# Designing a minibinder for a bacterial TetR-family transcriptional regulator

Target sequence: MSSDIISASKTARRRPQQQRGTLRMQTMLDAAAALIGEVGYDAATMTAIAARSASSIGAVYQYFPNKDAIVRALRAQYGDEMERLWDGLIAQADRLSVLALSERIIDLMVGFAIERPAYFAVLNASLNYRRDADARQRLRERFGRAFQQKQPALTDEQALRLANVALQVVKSLNPLLSQAELAERAHLVAEFKLVLSGYLSSRLAIA

Starting binder: SNEEEMLKIAQALLQLMLKLEKDGGGLTYEQLVPIFEAMIAIVEFFVEKTGNEEIKAILKEMKKMLKSVKEKAEEEKKQ

Backbone model:
Amino acid sequence: MSSDIISASKTARRRPQQQRGTLRMQTMLDAAAALIGEVGYDAATMTAIAARSASSIGAVYQYFPNKDAIVRALRAQYGDEMERLWDGLIAQADRLSVLALSERIIDLMVGFAIERPAYFAVLNASLNYRRDADARQRLRERFGRAFQQKQPALTDEQALRLANVALQVVKSLNPLLSQAELAERAHLVAEFKLVLSGYLSSRLAIA
Amino acid sequence: SNEEEMLKIAQALLQLMLKLEKDGGGLTYEQLVPIFEAMIAIVEFFVEKTGNEEIKAILKEMKKMLKSVKEKAEEEKKQ
């Protein structure tokens, strides 16, 4: 009698409390991202984040001991979102020409940054890049395998080297876009598509 | 031609490297080194495929820029 009631009560209360805590944390992260995008990293204070998320400063500190903790959480969230987008594109790679794949790689990077105004500020704010290195290695391996499917003569080492070269070039797009005026951005995107498609078409050509 | 297209790409890569060197784009010199090495690897491949003298000249300029960036990266470490 009492053990069944107690068990059911504990399960029910824990689920709503956990869900409310997760939702509150995400609200604070969304507020921080919006604020960083509007006023920059330095001007986005813990007090301003609390106000923007309609939370007390004490509530924010319960989840995040400092702004660096918020930035690390946003960086992890952006990393997870980016990985899901890359996985989706790579799953389609067999059905895409090299030209189409190259253009989709560039468009994915451009679209991600546009939809997330805090993205560049968050990337620049932290000195700890270990998590990013793991993510880059996983991405190289995934693209390497996709390239081998298009050109079966590539060894594992050749495929990884090709993926590394391609992705390092794509990595340079972020800082160039962040510095570029709106009209120059279209020219940069076109240049990156030219470079990537020309290189990959040549490297993946079947004799 | 395929060679003409490779020349256009080599020219574009040189211009991208010049932009990155001037502005830095928020990257340190140490962070620029692997990006420049990747861009150089692309142009090295085009030289191997074509033997084109203009592409070779572009490669020579890109390698000078890499040397300069590596020297500046070392200076940053000493400071």

All structures and effects on binding described here were computed, and none was measured.

## The binder's helices and the target's Val165 and Tyr199

The first variant put serine in place of the binder's Ile9, leucine in place of Ile42 and methionine in place of Phe46. Ile9 had rested on the target's Leu194, Val195 and Gly198, Ile42 on Val165 and Tyr199, and Phe46 on Tyr199. Predicted binding fell sharply, and no reliable pose emerged. Disturbed hydrophobic packing was a likely cause, though no single mutation could be blamed.

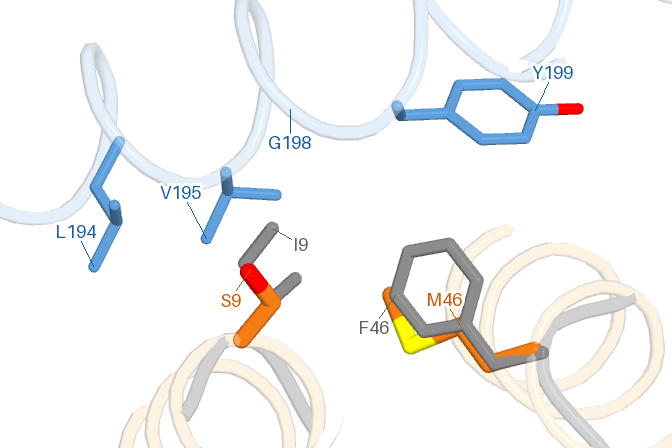
Ser9 and Met46 on the earlier pose near Leu194, Val195 and Tyr199, with old side chains gray, new ones orange and target residues blue. The close-ups each come from a single predicted structure, whose polar contacts are dashed; some don't hold up in repeat predictions, and the text doesn't count them.

Next came isoleucine in place of Ala41, which only grazed the target's Val165. This was predicted to boost binding, and the variant became the baseline. Ile41 packed against Val165, probably covering nonpolar surface that a methyl group could scarcely reach.

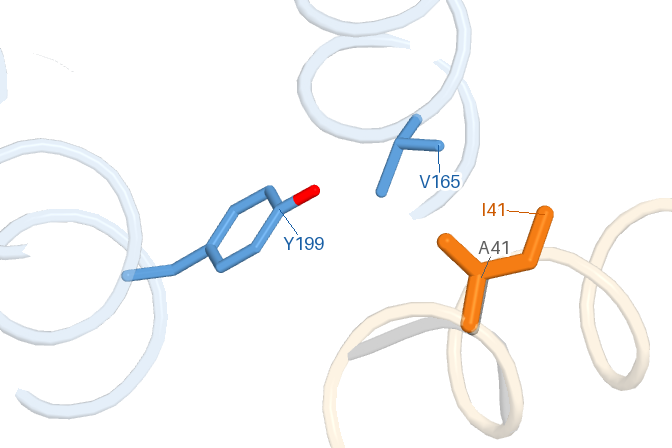
Isoleucine in place of Ala41, beside the target's Val165 and Tyr199.

Lysine in place of Pro34, phenylalanine in place of Met39 and methionine in place of Ile42 followed. Pro34 had brushed the target's Gln168, Met39 had brushed Val169 and Ser172, and Ile42 had lain against Val165 and Tyr199. The combination was predicted to diminish binding greatly and gave no dependable pose. Flexible methionine may have filled Ile42's place poorly, but that was not tested alone.

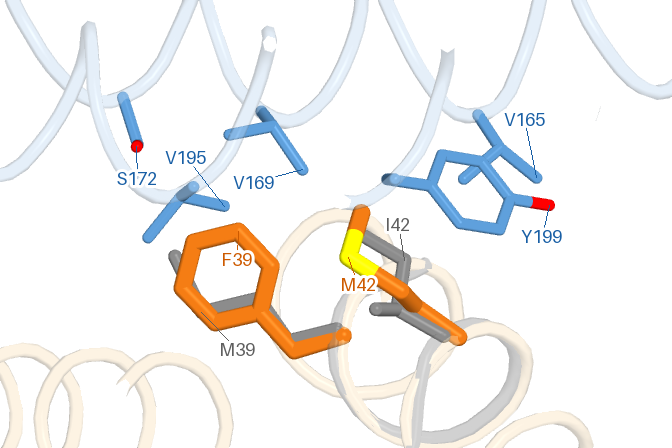
Phe39 and Met42 on the earlier pose, near the target's Val165, Val169 and Tyr199.

## Around the target's Phe192 and Gln168

Another variant carried asparagine in place of Leu16, valine in place of Gly26 and proline in place of Phe45. Leu16 had packed on the target's Phe192 and Phe45 on Tyr199, Ser202 and Arg203, while Gly26, in the binder's loop, had no stable partner. Computed binding was much diminished. The binder sat differently, with none of the new residues in steady contact. Asparagine removed a hydrophobic side chain and proline tends to break helices, so either could have contributed.

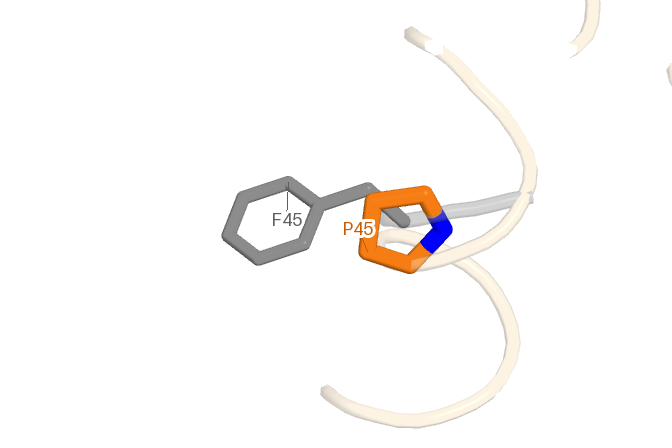
Proline in place of Phe45, with the old binder laid onto the new pose.

Phenylalanine in place of Ala38 altered a residue tucked against the target's Val165 and Gln168. By itself, it was predicted to diminish binding severely. The pose shifted and Phe38 found no lasting contact, suggesting that the original arrangement had no room for a ring.

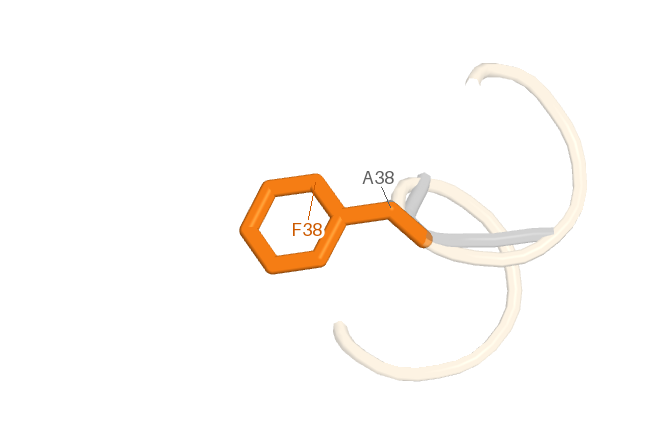
Phenylalanine in place of Ala38, with the old binder laid onto the new pose.

Isoleucine in place of Ala38 came with tryptophan in place of Leu16 and histidine in place of Leu20. The leucines had met the target's Phe192 (Leu16) and Ser172 and Leu176 (Leu20). Predicted binding diminished, though less drastically. The binder again moved, and none of these positions held a contact. Crowding at position 38 would fit, although the other mutations may have mattered too.

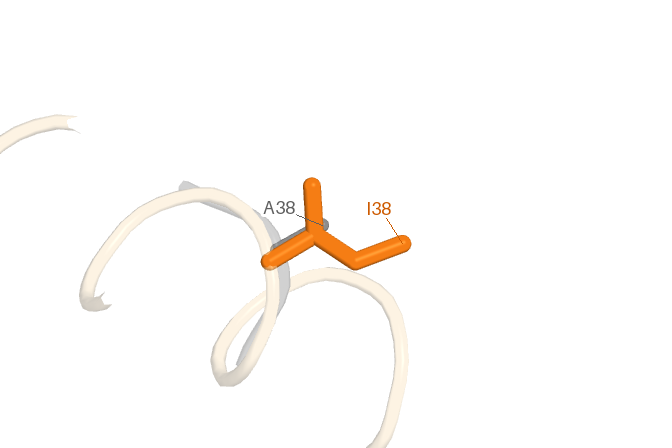
Isoleucine in place of Ala38, with the old binder laid onto the new pose.

## The target's Val195 and its neighbors

Proline in place of Ile9, tyrosine in place of Leu20 and aspartate in place of Gly26 were tried together. Ile9 had covered the target's Leu194, Val195 and Gly198, Leu20 had touched Ser172 and Leu176, and Gly26 had been free. A large predicted loss of binding followed, with no trustworthy pose. Proline may have distorted the binder's first helix, or tyrosine may have been too bulky.

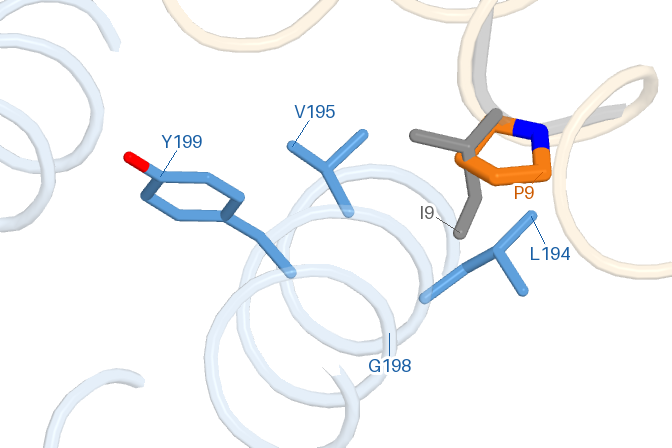
Pro9 on the earlier pose, by the target's Leu194, Val195 and Gly198.

Threonine in place of Ile9 was paired with alanine in place of Leu13, both at positions touching the target's Val195. The pair was predicted to boost binding and was carried forward. Thr9 kept Val195 and Gly198 but lost Leu194, and Ala13 only skimmed Val195. Elsewhere, the binder's Ala12 now packed on Leu194, Leu16 on Glu191 and Met39 on Val169. Smaller side chains perhaps let the binder settle closer.

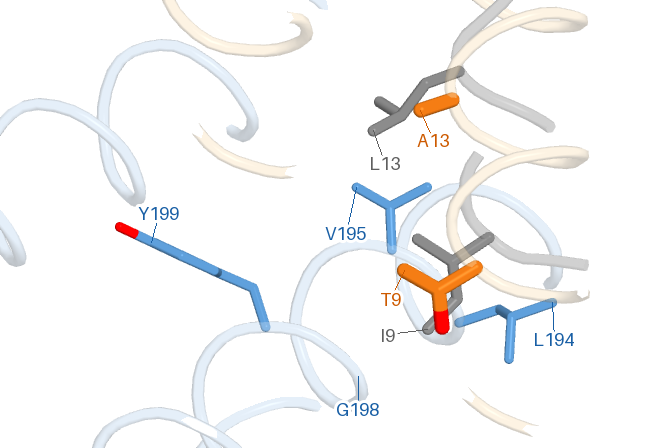
Thr9 and Ala13 near the target's Leu194, Val195 and Gly198.

Phenylalanine in place of Met39, which lay on the target's Val169, was combined with alanine in place of Ile41, which lay on Val165. Predicted binding was essentially unchanged, so the baseline stayed. Phe39 reached Val195 as well as Val169, while Ala41 nearly lost Val165. A gain from the ring may have offset the loss of isoleucine.

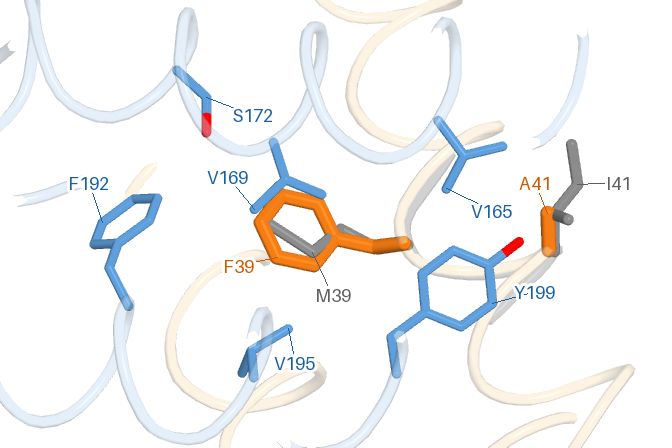
Phe39 and Ala41 near the target's Val165, Val169 and Val195.

## Along the target's Ser172, Glu191 and Ser202

The next variant had valine in place of Pro34, alanine in place of Ile35 and valine in place of Phe45. Pro34 had grazed the target's Gln168, Ile35 had pressed on Ser172, and Phe45 had spanned Tyr199, Ser202 and Arg203. These mutations were predicted to diminish binding markedly, and the binder could not be placed reliably. Shrinking residues 35 and 45 plausibly removed too much packing surface.

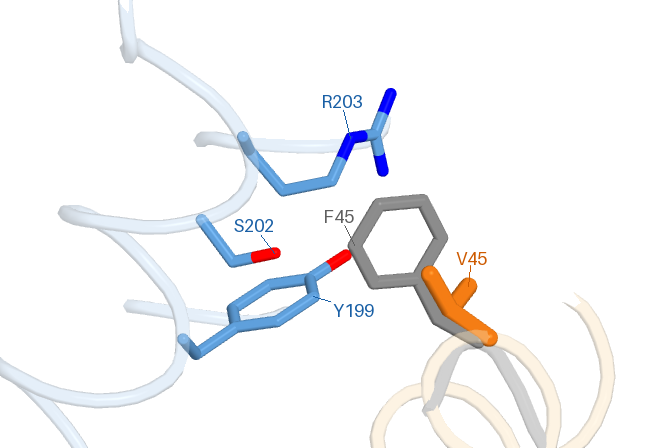
Val45 on the earlier pose, by the target's Tyr199, Ser202 and Arg203.

Aspartate in place of Ala13 and isoleucine in place of Leu16 changed residues lying, respectively, just within reach of the target's Val195 and against Glu191 and Phe192. Modelled binding dropped steeply, leaving no credible pose. A carboxylate would be ill suited to a spot beside Val195 and near the acidic Glu191, though isoleucine's different branching could also have hurt.

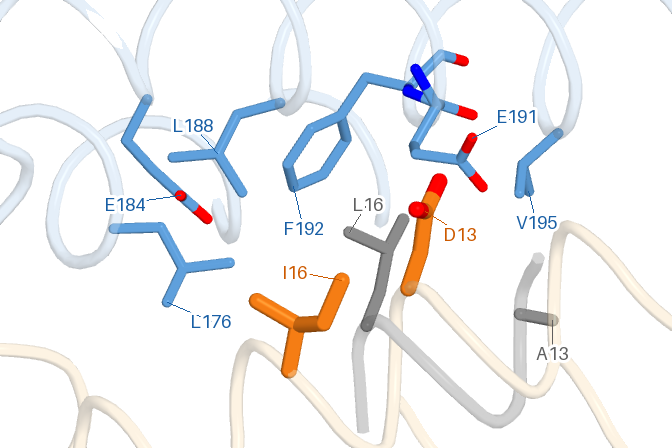
Asp13 and Ile16 on the earlier pose, near the target's Glu191, Phe192 and Val195.

Glutamate in place of Lys49 reversed the charge of a residue in marginal contact with the target's Ser202. Binding was predicted to diminish greatly. Glu49 had no steady partner, but so small a contact change did not explain the result.

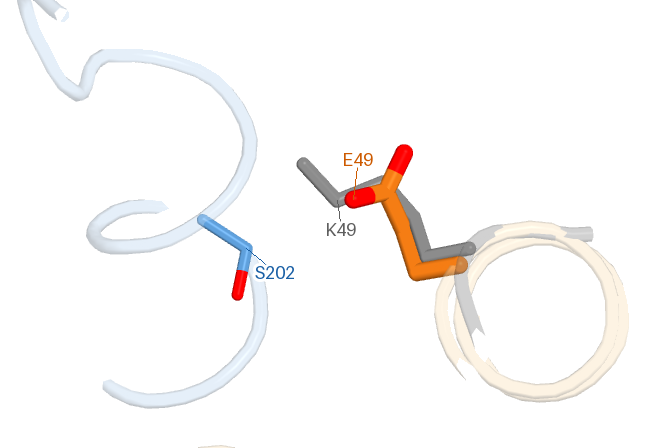
Glutamate in place of Lys49, with the target's Ser202.

Valine in place of Ile35 and isoleucine in place of Phe45 revisited the contacts with the target's Ser172 and with Tyr199, Ser202 and Arg203. The prediction was for much weaker binding, without a convincing pose. Both replacements were hydrophobic, so size and shape probably mattered at one or both sites.

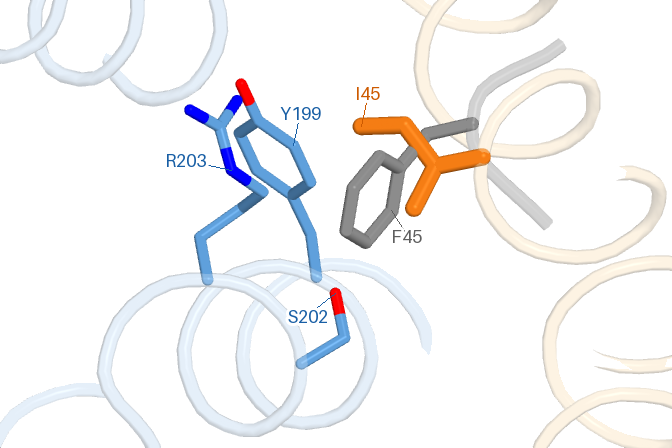
Isoleucine in place of Phe45, near the target's Tyr199, Ser202 and Arg203.

## The target's hydrophobic patch and its margins

Isoleucine in place of Thr9, phenylalanine in place of Met39 and glutamate in place of Lys49 were then combined. Thr9 had touched the target's Val195 and Gly198, Met39 had touched Val169, and Lys49 had skimmed Ser202. Together they were predicted to boost binding, giving a new baseline. Ile9 took over Leu194 from the binder's Ala12, Phe39 bridged Val169 and Val195, and Glu49 made no stable contact. Fuller hydrophobic packing was the likeliest reason, though no mutation could be credited individually. The contacts did not reveal why Glu49 was tolerated here and costly alone.

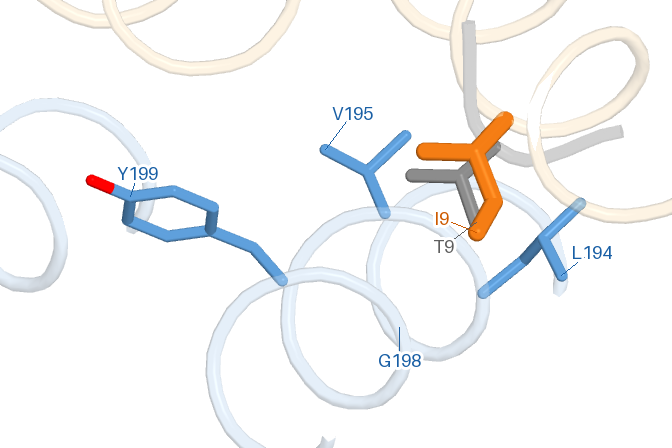
Isoleucine in place of Thr9, against the target's Leu194, Val195 and Gly198.

Tyrosine in place of Ile42 came with lysine in place of Phe46. Ile42 had sat against the target's Val165 and Tyr199, while Phe46 by now only brushed Gly198, Tyr199 and Ser202. The pair was predicted to diminish binding heavily, and no pose could be trusted. The larger ring may have clashed, or lysine may have brought charge into nonpolar surroundings.

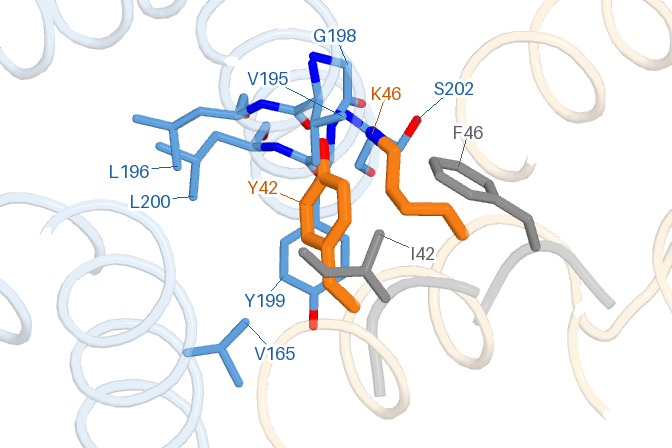
Tyr42 and Lys46 on the earlier pose, near the target's Val165, Gly198 and Tyr199.

Serine in place of Gly25, arginine in place of Pro34 and tyrosine in place of Phe45 came next. Gly25 had grazed the target's Asn124 and Leu127, Pro34 now packed on Gln168, and Phe45 still spanned Tyr199, Ser202 and Arg203. Predicted binding held about level, and the mutations were not kept. Ser25 hydrogen-bonded to Gln179 and the binder's Gly26 backbone to Asn124, while Arg34 only skimmed Gln168. Tyr45 preserved phenylalanine's contacts, suggesting that either ring suited the site. The hydrogen bonds may have done little more than replace bonds to water.

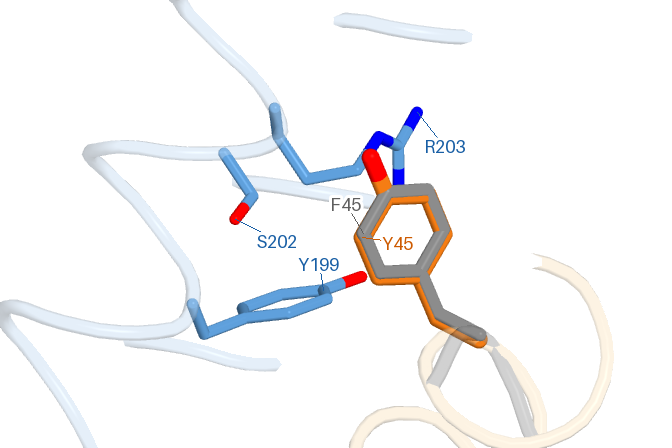
Tyrosine in place of Phe45, against the target's Tyr199, Ser202 and Arg203.

Lysine in place of Ile9 changed the residue covering the target's Leu194, Val195 and Gly198. This alone was predicted to diminish binding sharply, and no reliable pose remained. The patch had accepted neutral threonine, but burying a charge there was probably too costly.

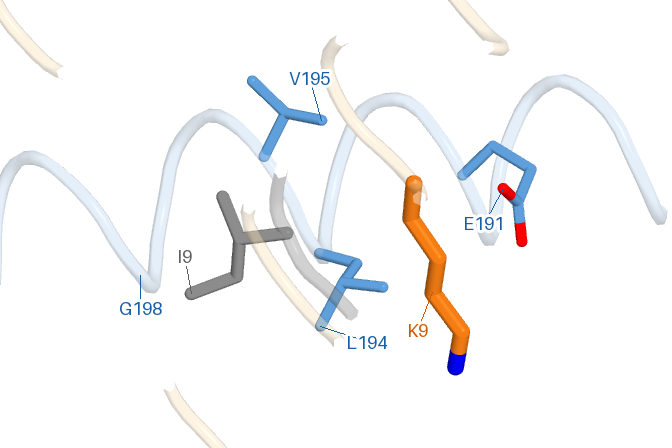
Lys9 on the earlier pose, near the target's Glu191, Leu194, Val195 and Gly198.

Methionine in place of Ile41 varied the contact with the target's Val165. It made little difference to predicted binding and was not adopted. Met41 kept Val165 and also reached Arg161, so covering Val165 seemed to matter more than extra length.

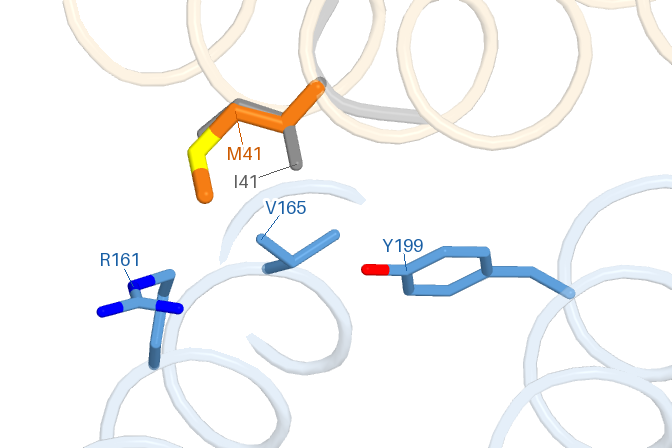
Methionine in place of Ile41, with the target's Arg161, Val165 and Tyr199.

## What the target wants from a binder

The best design differed from the start by Ala13, Phe39, Ile41 and Glu49. It was predicted to bind far better, with a confidently modelled interface.

Final binder: SNEEEMLKIAQAALQLMLKLEKDGGGLTYEQLVPIFEAFIIIVEFFVEETGNEEIKAILKEMKKMLKSVKEKAEEEKKQ

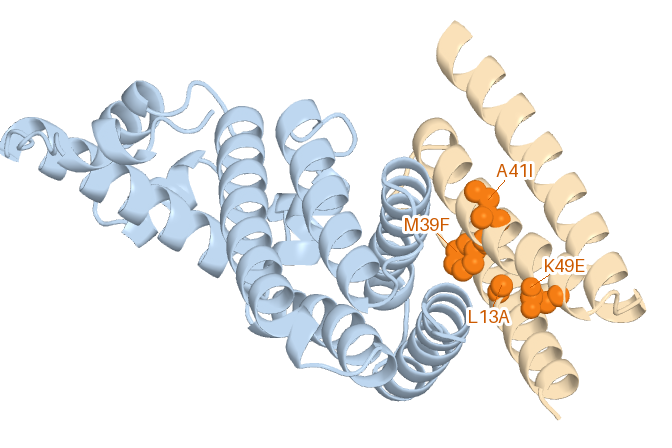
The final complex, with the target pale blue, the binder pale orange and side chains that differ from the start as orange spheres.

The predictions favored closely fitted, mostly hydrophobic side chains. On the binder's first helix, that meant isoleucine at position 9 over the target's Leu194, Val195 and Gly198, with threonine also workable alongside a small Ala13. Leu16 against Phe192 and Leu20 against Leu176 stayed throughout, and Lys19 formed a salt bridge with the target's Glu184.

On the second helix, the predictions favored a small residue at 38 facing the target's Val165 and Gln168, isoleucine or methionine at 41 over Val165, and an aromatic ring at 45 against Tyr199, Ser202 and Arg203. Phe39 across Val169 and Val195, Ile35 on Ser172 and Ile42 on Val165 and Tyr199 completed the core, though these were only ever changed alongside other mutations.

The clearest things to avoid were bulk at position 38 and lysine at position 9. Variants with proline at 9 or 45, or aspartate at 13, also fared poorly, albeit in combination. Glutamate at 49 depended on its context, and a variant with extra hydrogen bonds from the loop brought no predicted gain.